Client: How does the starting design sit on its target?

The target is large ribosomal subunit protein bL27 from the Patescibacteria group: MAHKKAGGSTTLGRESESKRLGVKLQDGQYAKVGAILIRQRGTKYHPGLNVKKGKDDTLFSTIAGFVKFTTKKLLKFNGQLKDSKIVNVLPTAPIKK

The starting binder is a nanobody: QVQLVESGGGLVQAGGSLRLSCVVSGSISSFYAMGWYRQAPGKQRELVAAIFSDGTPVYVDSVKGRFTISKDNAKKTVYLQMNSLKPEDTADYFCNLIDEDNLDNQVWGQGTQVTVSS

Predicted complex (target, then binder):
């Protein structure tokens, strides 16, 4: 179900948009145990290391650590690649480039 | 569909070594990440080490320099070489897999007990 969001969502009627969806902690930020990382409807973001998905598709950390996003191009329908986003929480601080 | 079988746990003296193995069975062509977690009585399960599909490892500070994670893609196996073992390493060790084709359903093994006596 799609609802209007800031940044170009459709303007269809509002039914059950009940939460502020989106990324709650950015890449490299510190997450406490249980910290909400992503609020989403559906699985735009997928759980990686030390991350669990709740029943409402919210992603949260199971440890205290540092947020790390990765994107993988995975095959979908008939050879098309889809960018799949995965969020991890790592025990060590990220290394700067 | 995908299953993990751990082996290599057991009883060992402090200062000793063990090598854990985790064999992946079922229909999988690749994985996003595999890892080892441990849980001691009365404690929460914690990450010990993980390895991403590109071979990049991650370790918690308490095992750096003592434990080494590695993989053998041909055998669909991930290893944890545990050296300089301490009584504090005593726990159930669980293998975890994040399947690239099923990112929302991580797979866990049944665990293998490691006991380090002083």
């Amino acid at each position: 179900m799609a609802h209007k969001k800031a940044g170009g969502s459709t303007t269809l009627g509002r039914e059950s948009e009940s939460k502020r969806l989106g990324v709650k902690l950015q890449d490299g930020q510190y997450a406490k145990v249980g910290a909400i990382l992503i609020r989403q409807r559906g699985t735009k973001y997928h759980p990686g290391l030390n991350v669990k998905k709740g029943k409402d598709d919210t992603l949260f950390s199971t440890i205290a650590g540092f947020v790390k996003f990765t994107t993988k191009k995975l095959l979908k329908f008939n050879g098309q690649l889809k960018d799949s986003k995965i969020v991890n929480v790592l025990p060590t601080a990220p290394i700067k480039k | 569909q995908v299953q993990l079988v751990e082996s290599g746990g057991g009883l060992v003296q402090a200062g000793g070594s063990l090598r854990l193995s985790c064999v992946v069975s079922g229909s999988i062509s690749s994985f996003y990440a595999m890892g080892w977690y441990r849980q001691a009585p009365g404690k929460q399960r914690e990450l010990v080490a993980a390895i991403f599909s590109d071979g990049t490892p991650v370790y918690v500070d308490s095992v750096k320099g003592r434990f080494t994670i590695s993989k053998d893609n041909a055998k669909k196996t991930v290893y944890l070489q545990m050296n300089s073992l301490k009584p504090e390493d005593t726990a159930d060790y669980f293998c975890n897999l994040i399947d690239e084709d099923n990112l929302d359903n991580q797979v866990w093994g049944q665990g293998t007990q490691v006991t380090v006596s002083s």

Consultant: Numbering runs sequentially along each chain, without an antibody scheme. The binder's CDR1 residue Tyr32 lies against a target sheet, while Ala33, Phe52 and Ile98 surround target Leu49. Framework residues meet target Asn50 and Pro91, and CDR3 reaches target His46 and Lys72. Every structure here is predicted, and every effect comes from a computed rating of the interface rather than a measurement. Each design is compared with its parent, the best so far.

Client: What happens with proline 57 to isoleucine in CDR2 and asparagine 96 to lysine in CDR3? Neither original residue holds a steady target contact.

Consultant: The pair is predicted to boost binding greatly and becomes the parent. Ile57 forms a backbone-to-backbone hydrogen bond with target Ile95, while binder Lys96 only grazes target Leu49. Replacing proline supplies a backbone NH, a plausible explanation, though this design cannot separate the substitutions.

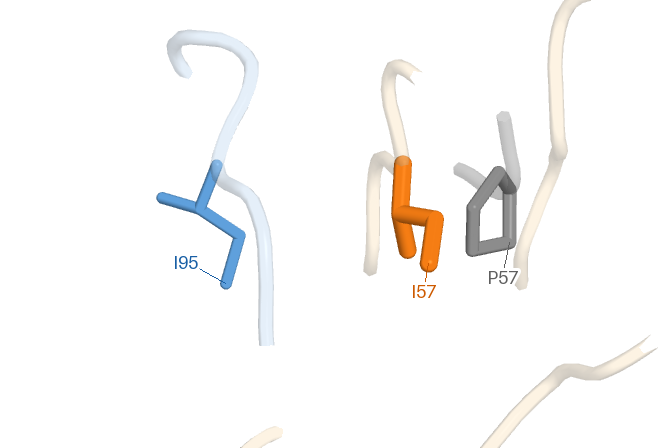
Proline 57 to isoleucine near target Ile95, with the old side chain gray, the new one orange and target residues blue. Throughout, dashed lines are the polar contacts of just the one model drawn; the description keeps to bonds found in a majority of the models.

Client: And threonine 56 to aspartate, where CDR2 rests against target Pro94?

Consultant: This is predicted to boost binding, so it joins the parent. Asp56 keeps the Pro94 contact and adds a salt bridge to target Lys68. A negative charge probably suits this lysine-rich patch.

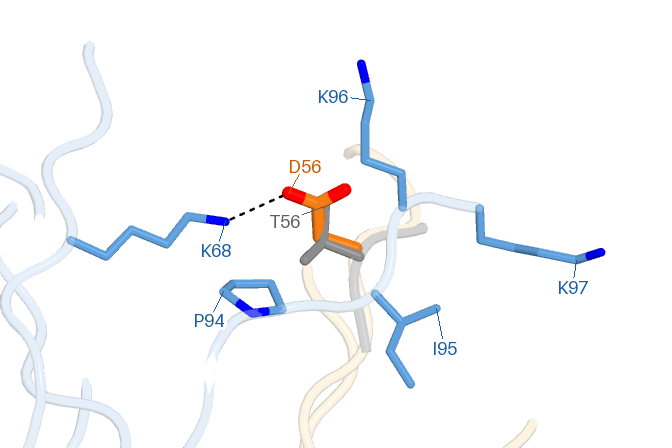
Threonine 56 to aspartate, with target Lys68, Pro94 and Lys96.

Client: Binder Tyr59, in CDR2, hydrogen-bonds through its backbone to target Thr92 and leans on Ile95. What about tyrosine 59 to phenylalanine?

Consultant: Predicted binding is essentially unchanged, and the parent stays. Phe59 preserves both contacts, so the hydroxyl appears dispensable.

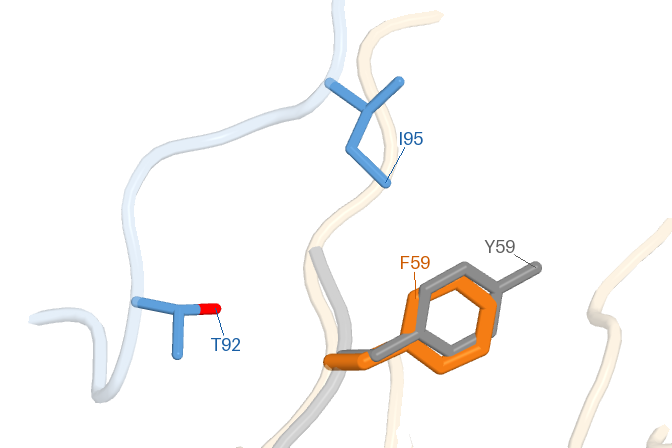
Tyrosine 59 to phenylalanine, with target Thr92 and Ile95.

Client: Take tyrosine 32 to phenylalanine, valine 58 to tyrosine and lysine 96 to glutamate. Tyr32 hydrogen-bonds to target Thr70 and Asn88 and contacts Lys72 and Ile86. Val58 covers target Leu90, Pro91 and Thr92; binder Lys96 skims target Leu49.

Consultant: Together they are predicted to diminish binding. Tyr58 adds hydrogen bonds to target Thr92 and Glu96 meets target Leu49, but Phe32, lacking a hydroxyl, loses both of its hydrogen bonds. That loss may outweigh the gains, though any of the three could contribute.

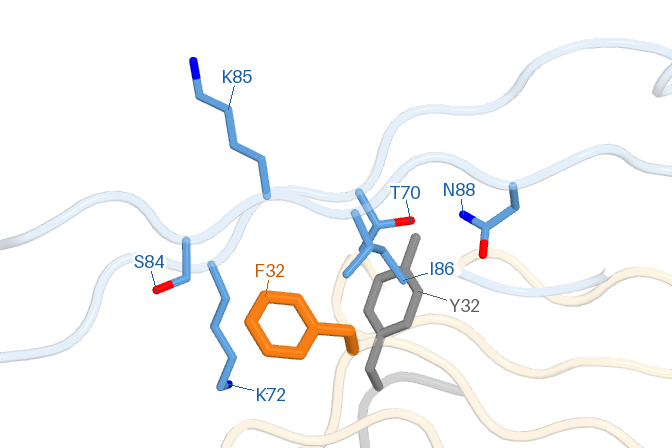
Tyrosine 32 to phenylalanine, with target Thr70, Lys72, Ile86 and Asn88.

Client: How about aspartate 56 to glycine with lysine 96 to serine? The aspartate engages target Lys68 and Pro94, and the lysine brushes target Leu49.

Consultant: The prediction is greatly diminished binding. Neither replacement holds a steady contact, and Ile57 loses its bond to target Ile95. Glycine removes the charge and may loosen the loop, although the serine's share is unknown.

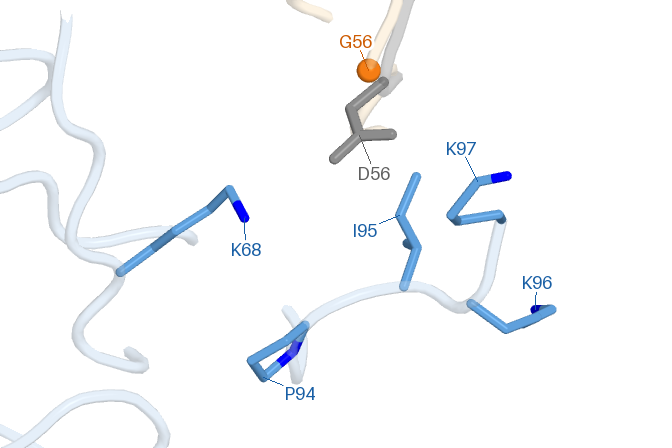
Aspartate 56 to glycine, with target Lys68, Pro94 and Ile95.

Client: Consider tyrosine 32 to leucine and leucine 103 to aspartate. Tyr32 bonds to target Thr70 and Asn88, while CDR3's Leu103 lies against target His46 and Ile86.

Consultant: Binding is predicted to diminish. Leu32 keeps only its contacts with target Lys72 and Ile86. Asp103 hydrogen-bonds to target His46 and reaches Lys53, but leaves Ile86. Lost hydrogen bonds at one site and lost hydrophobic packing at the other could both matter.

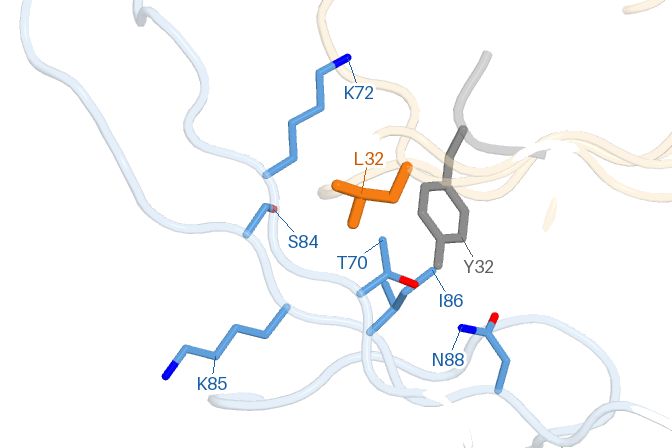
Tyrosine 32 to leucine, with target Thr70, Lys72, Ile86 and Asn88.

Client: What of aspartate 56 to glutamate, at the contact with target Lys68 and Pro94?

Consultant: It is predicted to diminish binding. The salt bridge survives, but the Pro94 contact goes, and binder Ile57 and Tyr59 both release target Ile95. Charge alone seems insufficient: the extra methylene may push the neighboring backbone out of position.

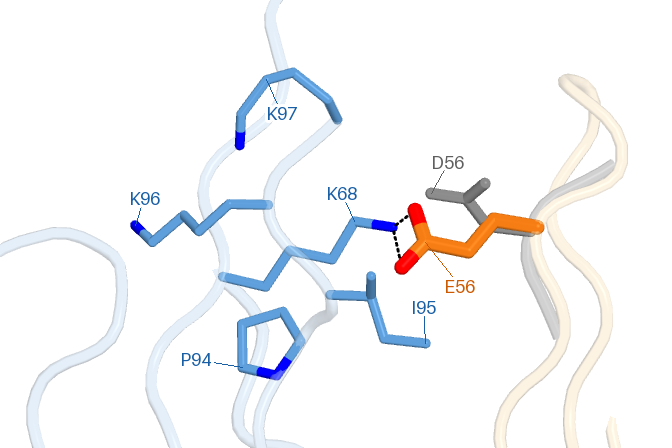
Aspartate 56 to glutamate, with target Lys68, Pro94 and Ile95.

Client: Ile98 in CDR3 sits against target Gly48 and Leu49. What does isoleucine 98 to asparagine do?

Consultant: That single substitution is predicted to diminish binding sharply. Asn98 retains only Leu49, and binder Tyr32 loses its hydrogen bonds. A polar amide probably fits this nonpolar spot poorly, unsettling nearby contacts.

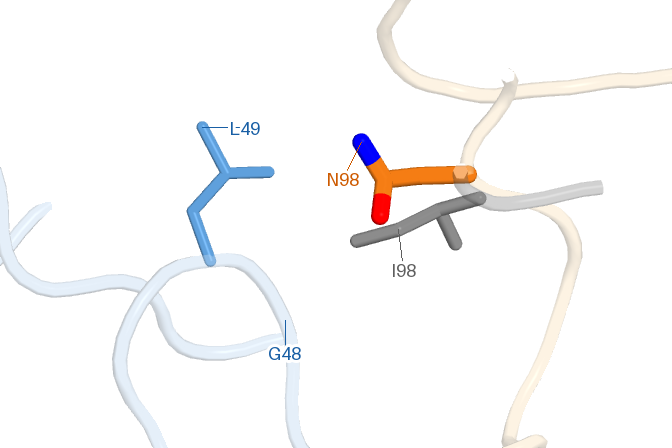
Isoleucine 98 to asparagine, with target Gly48 and Leu49.

Client: And phenylalanine 52 to leucine with tyrosine 59 to serine? In CDR2, Phe52 spans target Leu49, Asn88 and Leu90, and Tyr59 meets target Thr92 and Ile95.

Consultant: Expect greatly diminished binding. Leu52 touches target Leu49 and Lys68 but misses Asn88 and Leu90, while Ser59 loses the backbone bond and hardly reaches the target. Both rings may provide useful surface, but their effects are entangled here.

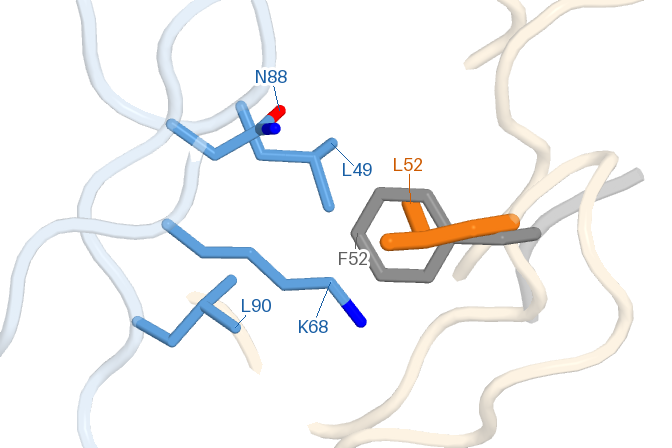
Phenylalanine 52 to leucine, with target Leu49, Lys68, Asn88 and Leu90.

Client: Suppose we take isoleucine 57 to proline, where the backbone pairs with target Ile95.

Consultant: This reversal is predicted to diminish binding greatly. Pro57 has no lasting contact, and neighboring Asp56 and Tyr59 lose target Pro94 and Ile95, respectively. Since binder Lys96 remains, this isolates position 57, where proline probably prevents backbone pairing.

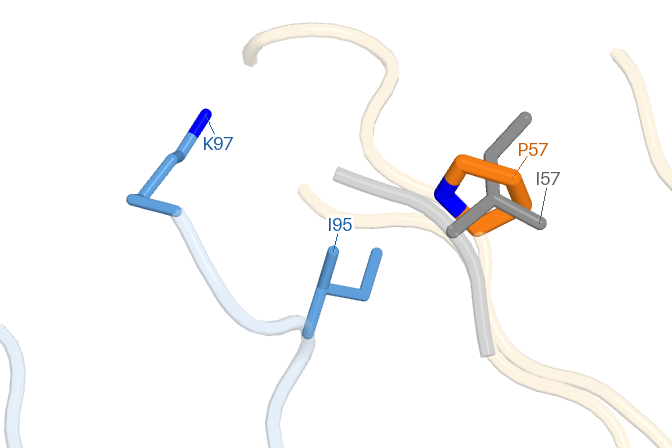
Isoleucine 57 to proline, with target Ile95 and Lys97.

Client: What about serine 53 to glutamate, tyrosine 59 to threonine and leucine 103 to aspartate? The old residues respectively bond to target Lys72, meet Thr92 and Ile95, and touch His46 and Ile86.

Consultant: A large drop in binding is predicted. The binder shifts, with Glu53 reaching target Thr70 and Thr71. Thr59 keeps only its backbone bond, Asp103 loses steady contact, and Tyr32's hydrogen bonds break. The changed pose prevents blaming one substitution.

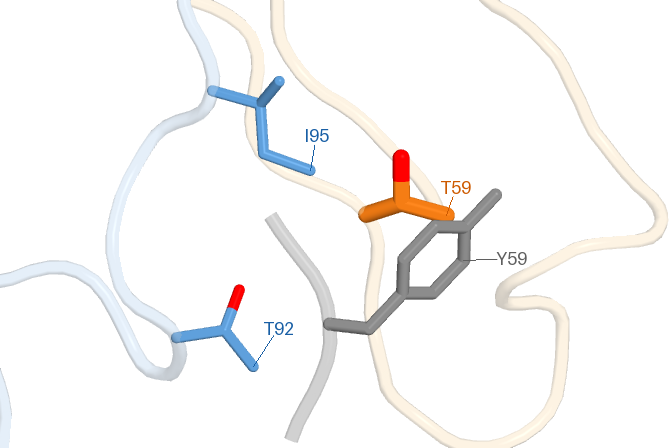
Tyrosine 59 to threonine, with target Thr92 and Ile95.

Client: And tyrosine 59 to histidine alone, beside target Thr92 and Ile95?

Consultant: Histidine is predicted to diminish binding. It merely brushes Thr92, losing both the backbone bond and Ile95. As phenylalanine is tolerated, a larger, less polar ring may position this backbone better.

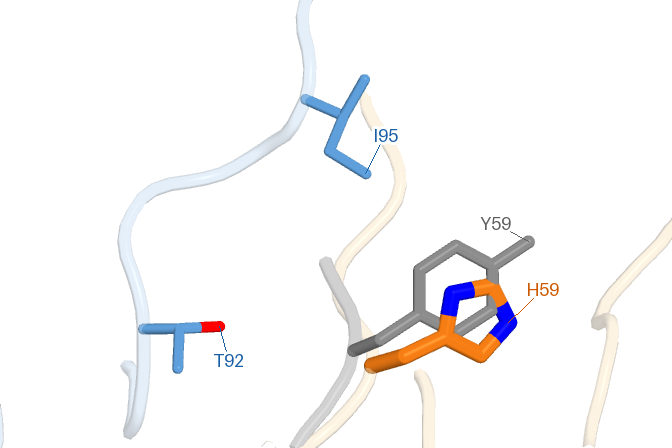
Tyrosine 59 to histidine, with target Thr92 and Ile95.

Client: Consider glycine 55 to alanine, aspartate 56 to asparagine and isoleucine 57 to leucine. Gly55 grazes target Ile95 and Lys97, Asp56 engages Lys68 and Pro94, and Ile57 pairs with Ile95.

Consultant: Modelled binding diminishes. None of the replacements keeps a steady contact, and binder Tyr59 detaches too. Lost charge or altered loop shape could be responsible; even conservative substitutions can add up.

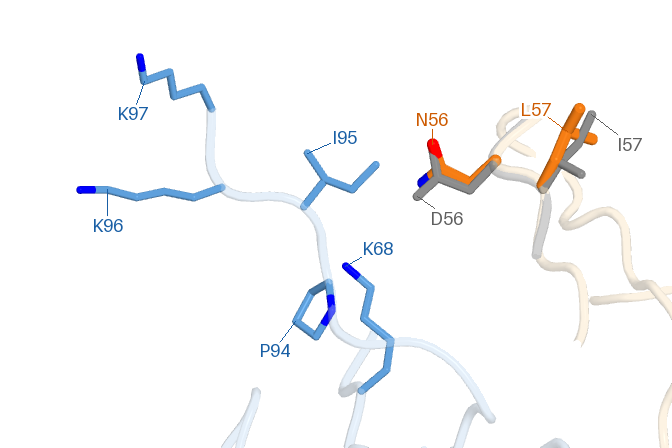
Aspartate 56 to asparagine and isoleucine 57 to leucine, with target Lys68, Pro94 and Ile95.

Client: In CDR3, how do aspartate 101 to methionine and aspartate 104 to histidine fare? The first skims target Leu74, the second His46 and Pro47.

Consultant: They are predicted to leave binding about the same, so the parent stands. Met101 still only brushes target Leu74, and His104 grazes target Thr43, His46 and Lys53. Such peripheral contacts probably contribute little.

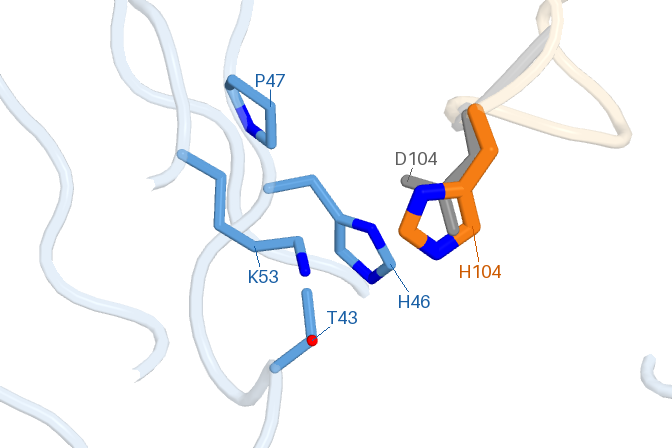
Aspartate 104 to histidine, with target Thr43, His46, Pro47 and Lys53.

Client: Take tyrosine 32 to valine, serine 53 to leucine and glutamate 100 to threonine. All three originals contact target Lys72, and Tyr32 also bonds to Thr70 and Asn88.

Consultant: The combination is predicted to diminish binding severely. Val32 only packs against target Thr70 and Ile86, Leu53 loses serine's hydrogen bond, and Thr100 touches target Lys72 without glutamate's salt bridge. Removing several polar partners from one patch is the likely cost.

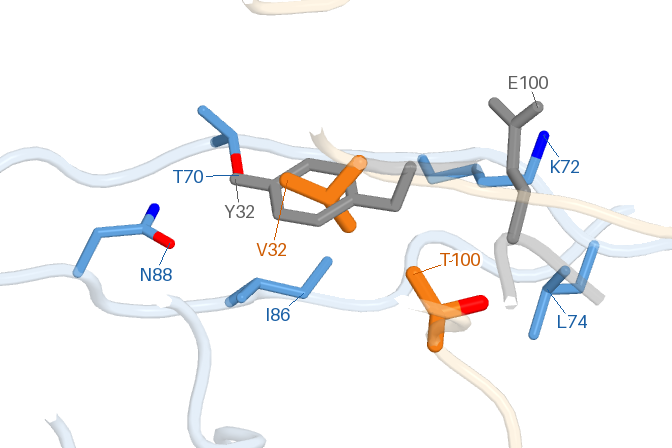
Tyrosine 32 to valine and glutamate 100 to threonine, with target Thr70, Lys72 and Asn88.

Client: What about glycine 55 to glutamate, isoleucine 98 to tryptophan and glutamine 106 to tyrosine? Gly55 skims target Ile95 and Lys97, Ile98 touches Gly48 and Leu49, and Gln106 bonds to Pro47's backbone.

Consultant: Predicted binding diminishes greatly. The complex has no reliable placement, so new contacts cannot be described. Three larger side chains might crowd the interface, but that is conjecture.

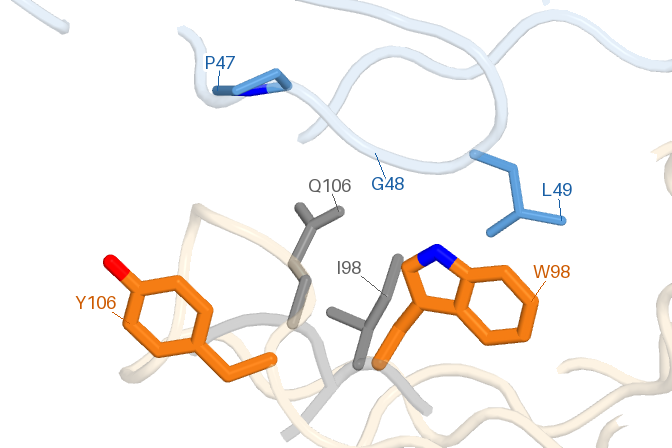
Isoleucine 98 to tryptophan and glutamine 106 to tyrosine, with target Pro47, Gly48 and Leu49.

Client: And tyrosine 32 to valine by itself, at the site bonding to target Thr70 and Asn88?

Consultant: On its own, it is predicted to diminish binding. Val32 touches target Thr70 and Ile86 but makes neither hydrogen bond, and binder Ser53 releases target Lys72. Tyrosine's reach and hydroxyl seem useful, consistent with the phenylalanine and leucine designs.

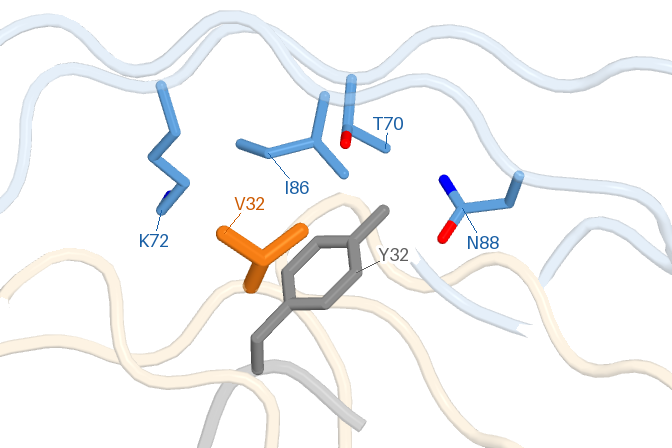
Tyrosine 32 to valine, with target Thr70, Lys72, Ile86 and Asn88.

Client: Suppose we combine aspartate 56 to threonine, isoleucine 57 to lysine and lysine 96 to asparagine. The originals contact target Lys68 and Pro94, Ile95 and, faintly, Leu49.

Consultant: That is predicted to diminish binding greatly. The pose moves: Thr56 meets target Thr70, Lys57 grazes target Lys68, and Asn96 holds nothing steadily. The salt bridge and backbone pairing vanish, perhaps partly because positive charge now faces target lysines.

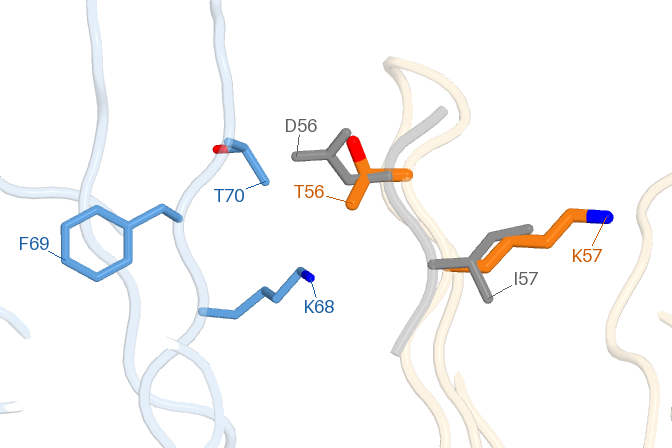
Aspartate 56 to threonine and isoleucine 57 to lysine near target Lys68, Phe69 and Thr70, with the old binder overlaid on the new pose.

Client: What about isoleucine 51 to leucine, valine 58 to alanine and tyrosine 59 to phenylalanine? Ile51 has no steady contact, Val58 covers target Leu90, Pro91 and Thr92, and Tyr59 meets Thr92 and Ile95.

Consultant: The trio is predicted to boost binding and becomes the parent. Leu51 stays off the target, Ala58 touches only Leu90, and Phe59 keeps just the backbone bond. Binder Phe52, Asp54 and Asp56 gain contacts with target Lys68, but these also appear in poorer designs, so contacts do not explain the gain. Phenylalanine alone is neutral, hinting at a role for the other two.

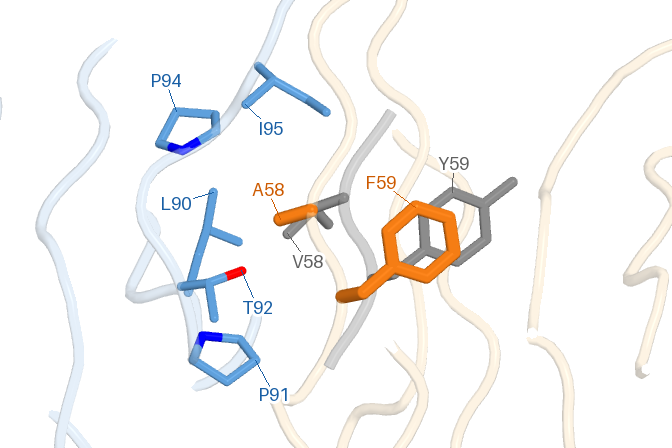
Valine 58 to alanine and tyrosine 59 to phenylalanine, with target Leu90, Pro91, Thr92 and Ile95.

Client: Which design is best overall?

Consultant: That one, with a confidently modelled interface and a large predicted boost in binding over the start. It carries Leu51, Asp56, Ile57, Ala58, Phe59 and Lys96.

Its sequence is: QVQLVESGGGLVQAGGSLRLSCVVSGSISSFYAMGWYRQAPGKQRELVAALFSDGDIAFVDSVKGRFTISKDNAKKTVYLQMNSLKPEDTADYFCKLIDEDNLDNQVWGQGTQVTVSS

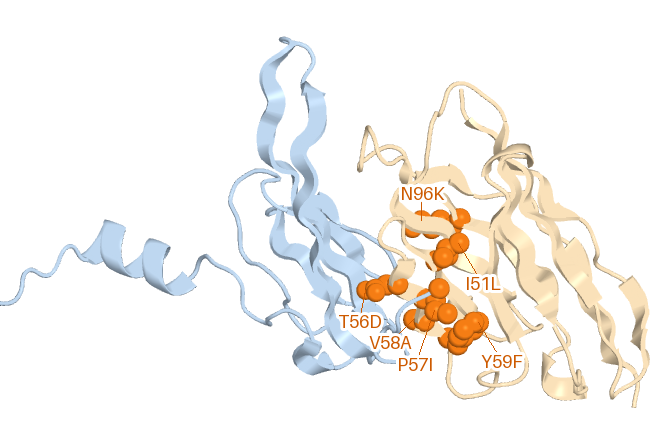
The final complex, with the target pale blue, the binder pale orange and side chains differing from the start as orange spheres.

Client: So what does this target want from a binder?

Consultant: The predictions favor a CDR2 that runs along the target's tail, with Ile57's backbone paired to target Ile95 and phenylalanine or tyrosine at 59 beside target Thr92. They favor a short acidic side chain at binder position 56, which in the final design bridges to target Lys68 and Lys96. Position 58 need not be large.

Elsewhere they favor binder Tyr32, bonding to target Thr70 and Asn88, and hydrophobic Ile98 against target Gly48 and Leu49. Keeping aromatic Phe52, acidic Glu100 and nonpolar Leu103 also looks prudent, though that evidence comes only from combined substitutions. Binder positions 101 and 104 appear tolerant.

They disfavor proline at 57, a longer or uncharged residue at 56, histidine at 59, asparagine at 98 and any of the replacements tried for Tyr32.